Nanobody variants against a Prevotellaceae pyrophosphokinase

A tryptophan on a helix was the most distinctive residue of the site, offering a broad aromatic surface among charged and small aliphatic side chains. It belonged to the target, 2-amino-4-hydroxy-6-hydroxymethyldihydropteridine pyrophosphokinase from Prevotellaceae, an enzyme of folate synthesis. The binder was a nanobody (VHH) of 121 residues. All structures and binding outcomes described here were computed, and none was measured.

Target sequence: MKSKRVKIVIALGSNVDQEAHIQKAKKWLEATFEDMTFGTSLWTEPIGLSSDKFLNTLGVGYTNVNMERTLLAIKNIERKCGRRVAGSRKGIIAVDIDLLLFDSERLHETDWNRGYVKNLLQQLGVSID

Starting nanobody: EVQLVESGGGVVQPGRSLRLSCAASGFTFSRFPMYWVRQAPGKGLEWIGNIGSSGATNYNPSLKSLVTISRDDSTNTLYLQMNSLRAEDTAIYYCARIALWEDSEPFFDYWGKGTLVTVSS

Structure prediction before any mutation:
């Protein structure tokens, strides 16, 4: 058996066409990573005054490649879901997909303190240190 | 050892339907996303679609009205239903397990030898 799988936690956020972009991102993440599951989608107010609220969720699953390759796969999914550099500069986020956990290594540490993240981690049964 | 074995190919007339099968072994099939891809004579590899462990599917936009992917986790079998077949659908069809997407190209860590579909009058 080749499966030396590594647990991952992935955050999704969108502030334009939010339901459609989040759904598309979920489907691609499910097509990319092993055993992906997602929490409920939660609305948050934008930080830095974009005109639209963010819709957010978290996913838990497994990757069978290293962190570098996992991050590349995530970047590819963002592109598939319509992420554009020019739109991002204007605060228009088709979808952001961030790796929060790779095995035992936490990334985007400040995001772990956000209320919606804590809520969704508890919903998904992910242990908090 | 991971094995993927395609079957169900053959010669079919234009406008007809065909269902391909892929038997999987050597891994926990129900936990993995699975793909169908094809390669027409003299062409590059073309992604057809995929199906996740939840049953959610994505299709190549150029093919989405013609194909349906399903999976039966109790028999470790992946299916590709193709309808309204055209001459341009002549290709070797492969089932595959994804390793990663790089730019717009999928890279697979396991795939079979394929099954030939010929659409011909």
């Amino acid at each position: 058996m080749k499966s030396k799988r590594v647990k991952i936690v992935i955050a999704l956020g969108s502030n334009v066409d939010q339901e459609a972009h989040i759904q598309k991102a979920k489907k691609w993440l499910e097509a990319t990573f092993e055993d992906m599951t997602f929490g409920t989608s939660l609305w948050t107010e934008p930080i830095g005054l974009s005109s639209d609220k963010f819709l957010n969720t978290l996913g838990v699953g497994y990757t069978n490649v290293n962190m570098e390759r996992t991050l590349l796969a995530i970047k590819n999914i963002e592109r598939k879901c319509g992420r554009r550099v020019a739109g991002s500069r204007k605060g228009i986020i088709a979808v952001d997909i961030d790796l929060l956990l790779f095995d035992s290594e936490r990334l985007h540490e400040t995001d772990w303190n956000r209320g919606y993240v804590k809520n969704l981690l508890q919903q998904l049964g992910v242990s908090i240190d | 050892e991971v094995q993927l074995v395609e079957s169900g190919g053959g010669v079919v007339q234009p406008g007809r339907s065909l269902r391909l099968s892929c038997a999987a072994s050597g891994f926990t099939f129900s936990r993995f996303p699975m793909y169908w891809v094809r390669q027409a004579p003299g062409k590059g590899l073309e992604w057809i679609g995929n199906i996740g462990s939840s049953g959610a599917t994505n299709y190549n936009p150029s093919l989405k009205s013609l194909v349906t992917i399903s999976r039966d986790d109790s028999t470790n079998t992946l299916y590709l239903q193709m309808n309204s077949l055209r001459a341009e659908d002549t290709a070797i069809y492969y089932c595959a397990r994804i390793a990663l997407w790089e730019d717009s190209e999928p890279f697979f860590d396991y795939w079979g030898k394929g099954t030939l579909v010929t659409v011909s009058s």

Residues were numbered sequentially along each chain, not by an antibody scheme. Each mutant was made from, and compared with, the best design up to that point, called the current lead. The first lead was the starting nanobody, which could not be placed on the target with confidence.

1. The replacement N58D turned a neutral amide in the binder's CDR2 into a carboxylate of nearly the same shape. With the starting pose uncertain, N58 had no assignable partners. The mutant scored below the current lead and was set aside. Its own placement was also unreliable, so no contact could explain the cost of the added charge.

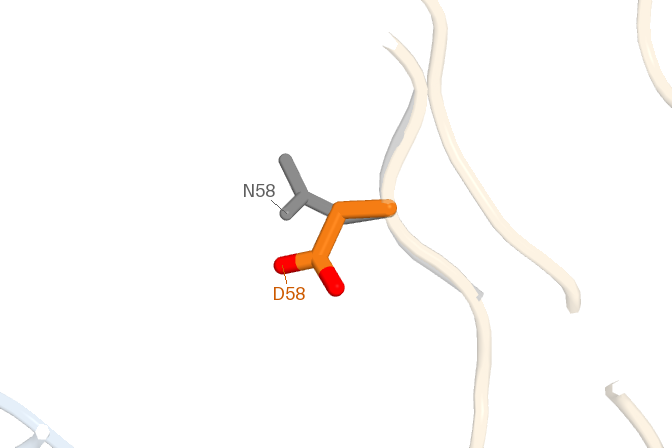
The binder's N58D replacement, with the old binder laid onto the new pose, the old side chain in gray and the new one in orange; target residues, blue in close-ups, are too distant to be drawn. The close-ups each come from a single predicted structure, whose polar contacts are dashed; the text follows the consensus of the predictions, so the two can differ.

2. In the binder's CDR3, W101F exchanged an indole, whose contacts were likewise unknown, for a phenyl ring. Predicted affinity was lower, and W101 stayed. The mutant had no dependable pose either. Phenylalanine offers less surface than tryptophan and cannot donate a side-chain hydrogen bond, but whether either difference mattered remained open.

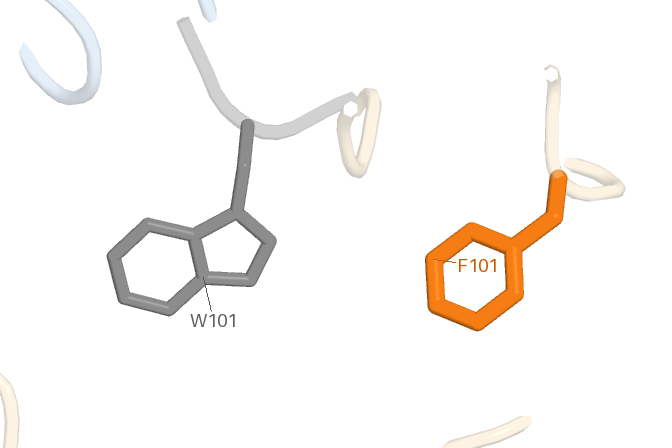
The binder's W101F replacement, with the old binder laid onto the new pose and no target residue near enough to be drawn.

3. S54N put a longer, amide-bearing side chain in place of a CDR2 serine with no established partner. This mutant underperformed in silico and was dropped. Its position on the target remained unsettled, leaving only the tentative inference that the position suited a smaller residue.

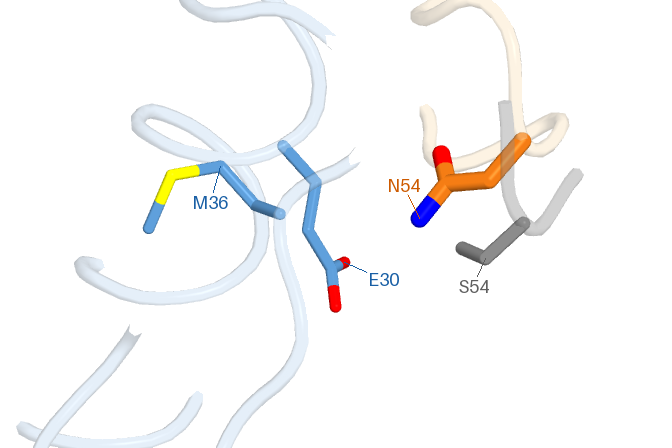
The binder's S54N replacement, with target residues E30 and M36.

4. A56S added a hydroxyl to a CDR2 alanine whose surroundings at the interface were still undefined. The mutant was expected to be a stronger binder and became the current lead. It could also be placed on the target, with S56 resting against target K27 and hydrogen bonding to target E30. A hydroxyl is a good donor for a carboxylate and adds little bulk, so this bond probably helped to seat CDR2 against the helix.

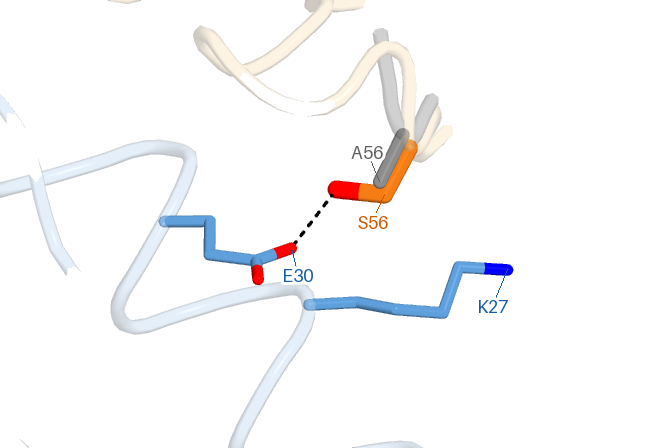
The binder's A56S replacement, with target residues K27 and E30.

5. G52R introduced a long, positively charged side chain at a CDR2 glycine that only grazed target E30. The mutant scored far below the current lead, and glycine was retained. The complex could no longer be modelled with confidence. Although arginine can pair with glutamate, it needs room to do so, and a glycine lying this close to the helix probably left too little.

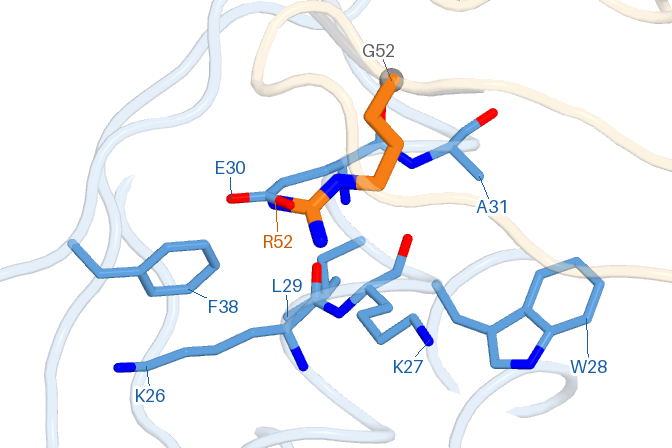
The binder's G52R replacement, laid onto the earlier design's pose, with target residues K26 to A31 and F38.

6. In CDR1, F32Y added a hydroxyl to a binder ring that lay against target E34. The replacement was predicted to be very harmful and was not kept. No reliable pose remained from which to read new contacts. The hydroxyl may have crowded its neighbours, or been buried without a hydrogen-bond partner to repay the loss of water.

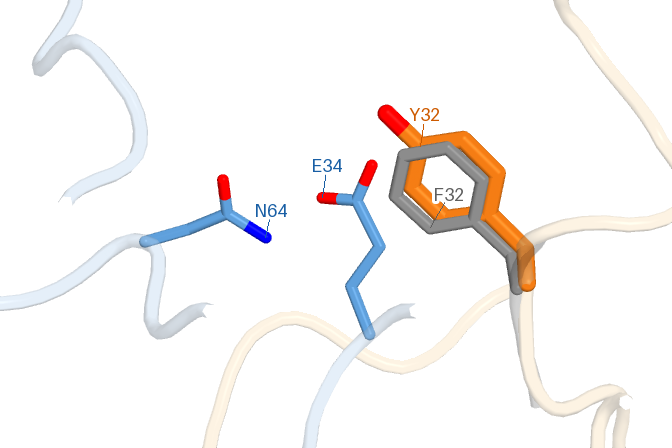
The binder's F32Y replacement, with target residues E34 and N64.

7. N50I made a CDR2 residue hydrophobic where the original asparagine had touched target A31. Predicted affinity was much lower, so the lead kept N50. The mutant's binding position became uncertain. A nonpolar residue might seem a natural partner for alanine, but isoleucine branches next to the backbone and lacks the amide, and either its shape or the lost polarity could have been responsible.

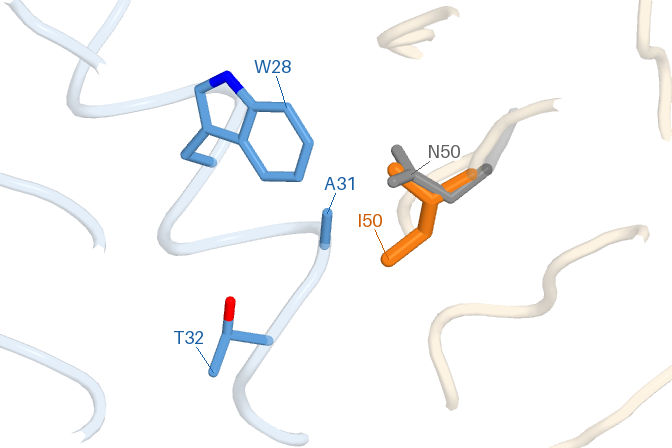
The binder's N50I replacement, laid onto the earlier design's pose, with target residues W28, A31 and T32.

8. S54L placed leucine at a CDR2 serine that, in the current lead, hydrogen bonded to target E30. The mutant underperformed by a wide margin in silico and was discarded. It had no well-defined pose, and a leucine side chain could not have kept that bond. Since polar asparagine had also fared worse here, albeit in the starting design, the position probably favored serine's small size as well as its hydroxyl.

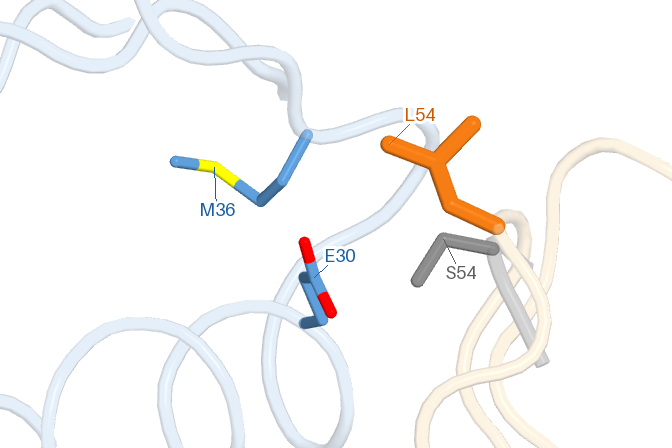
The binder's S54L replacement, with target residues E30 and M36.

9. P33M substituted flexible methionine for a CDR1 proline that sat against target A31 and F33. This mutant was expected to be a much weaker binder, and proline stayed. Confidence in the placement was lost. Proline restricts the backbone while presenting a compact nonpolar surface, so methionine may have loosened the loop or overfilled the space.

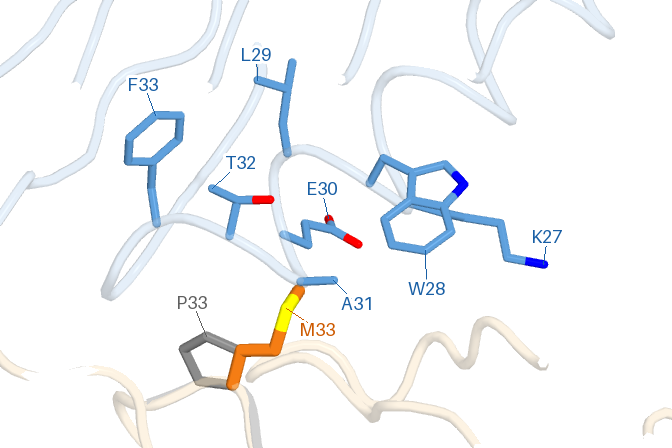
The binder's P33M replacement, laid onto the earlier design's pose, with target residues K27 to F33.

10. Y35F removed the hydroxyl from a CDR1 tyrosine that hydrogen bonded to the backbone of target A31. The mutant scored far below the current lead and was not carried forward. It could not be positioned reliably. Because the ring was preserved, the result suggested that the bond to the target backbone was an important anchor. Set beside F32Y, it also illustrated that phenylalanine and tyrosine need not be interchangeable in either direction.

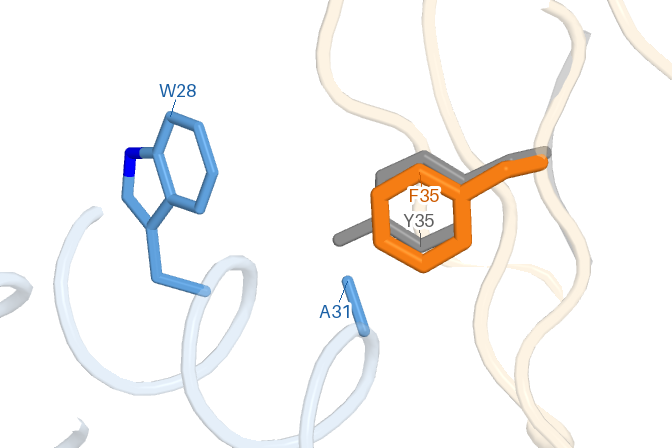
The binder's Y35F replacement, with target residues W28 and A31.

11. F29I exchanged an aromatic side chain for a smaller, branched one at a CDR1 position with no consistent target contact. Predicted affinity was lower, and F29 was retained. I29 made no lasting contact either, but elsewhere binder R31 gained a salt bridge to target D35, while binder N50 lost its packing against target A31. The phenylalanine probably supported the loop from within, so that replacing it shifted the binding surface in a way the new salt bridge did not offset.

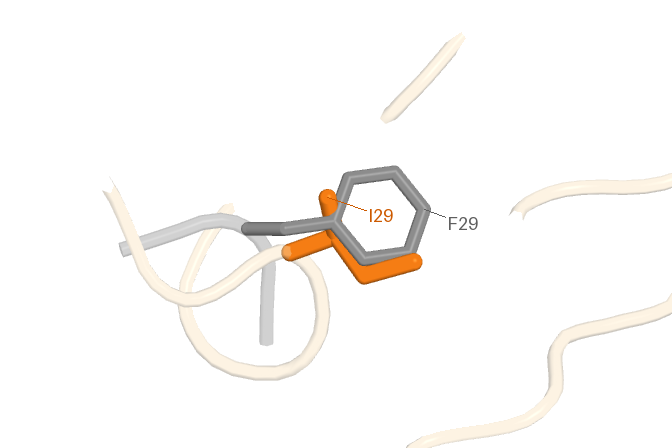
The binder's F29I replacement, with no target residue near enough to be drawn.

12. In CDR3, L100I moved the branch point of a binder side chain that contacted target V65 and R69. The mutant outperformed the current lead in silico and took its place, carrying A56S with it. I100 still met target V65 but now lay against target A73 instead of R69. As the two side chains are isomers, the gain probably came from a better fit of shape to this nonpolar patch.

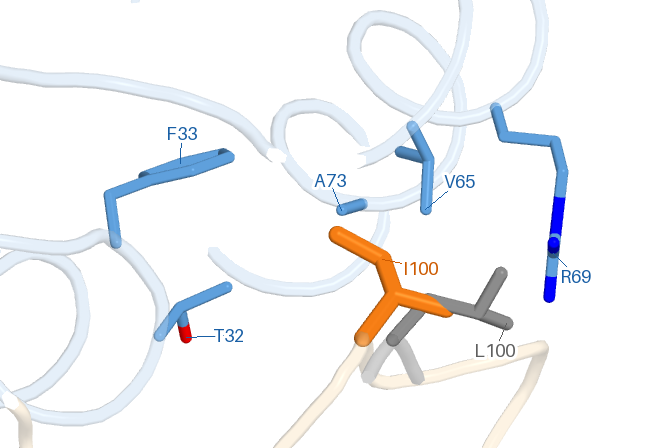
The binder's L100I replacement, with target residues T32, F33, V65, R69 and A73.

13. A99L enlarged the neighbouring CDR3 alanine, which had made only glancing contact with target V65. The replacement was predicted to be helpful and joined A56S and L100I in the current lead. L99 packed against V65, apparently filling space that a methyl group could not reach and burying more hydrophobic surface.

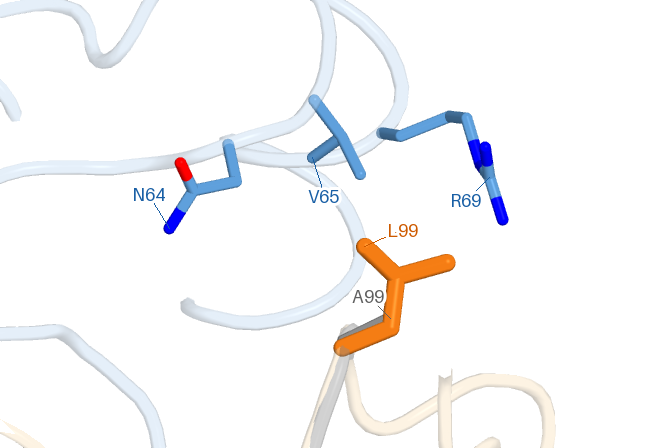
The binder's A99L replacement, with target residues N64, V65 and R69.

14. T57W placed a bulky indole at a CDR2 threonine whose backbone hydrogen bonded to target K27. Predicted affinity was about the same, and the lead kept T57. W57 made the same bond and gained no other contact. An interaction made through the main chain can survive a large change of side chain, which probably explained the tolerance.

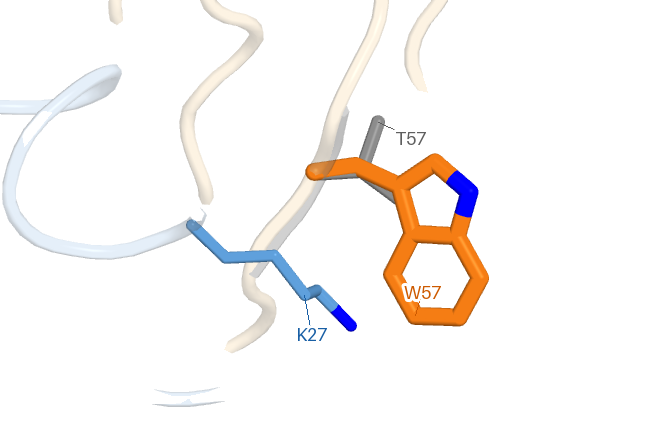
The binder's T57W replacement, with target residue K27.

15. S104D introduced a negative charge at a CDR3 serine that hydrogen bonded to target N76. The replacement was predicted to be harmless but offered no clear gain, so S104 remained. D104 formed a salt bridge with target R79 in place of the bond to N76. One polar interaction seemed to have been traded for another of similar worth, perhaps because a charge pair must compete with water.

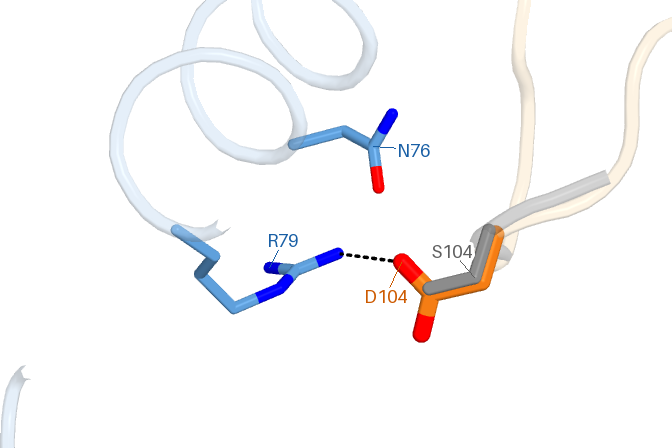
The binder's S104D replacement, with target residues N76 and R79.

The best design overall was mutant 13, which combined A56S, A99L and L100I. It scored far above the starting nanobody, although its interface was predicted with only moderate confidence.

Final nanobody: EVQLVESGGGVVQPGRSLRLSCAASGFTFSRFPMYWVRQAPGKGLEWIGNIGSSGSTNYNPSLKSLVTISRDDSTNTLYLQMNSLRAEDTAIYYCARILIWEDSEPFFDYWGKGTLVTVSS

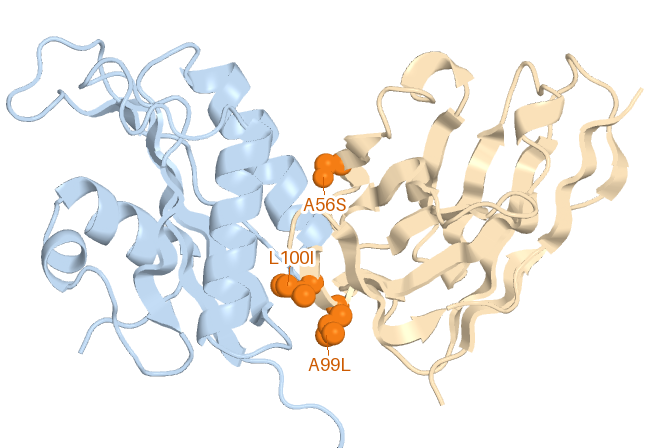
The whole final complex, with the target in pale blue, the binder in pale orange and the side chains changed by A56S, A99L and L100I as orange spheres.

Taken together, the predictions favored a binder that met the target helix around K27, W28, E30 and A31 with compact residues and well-placed hydroxyls. Serines at binder positions 54 and 56 bonded to target E30, and a tyrosine at 35 reached the backbone of target A31. Around them, binder F32, P33, N50 and G52 were each strongly preferred to the single alternative tried. Target W28 was covered in the final model by binder W47, N58 and W101. Replacing either of the last two had lowered predicted affinity in the starting design, while W47 went untested.

In CDR3, the predictions favored branched hydrophobic residues: leucine at 99 against target V65, and isoleucine at 100 against target F33, V65 and A73. Binder E102 paired with target R69, and in CDR1 binder R31 made a backbone hydrogen bond with target D35 while lying near the like charge of target R5, but neither position was varied. Binder positions 57 and 104 tolerated their replacements without benefit. The changes to avoid, by these predictions, were added bulk at binder positions 32, 33, 52 and 54, loss of the polar groups at 35 and 50, and a smaller residue in place of F29.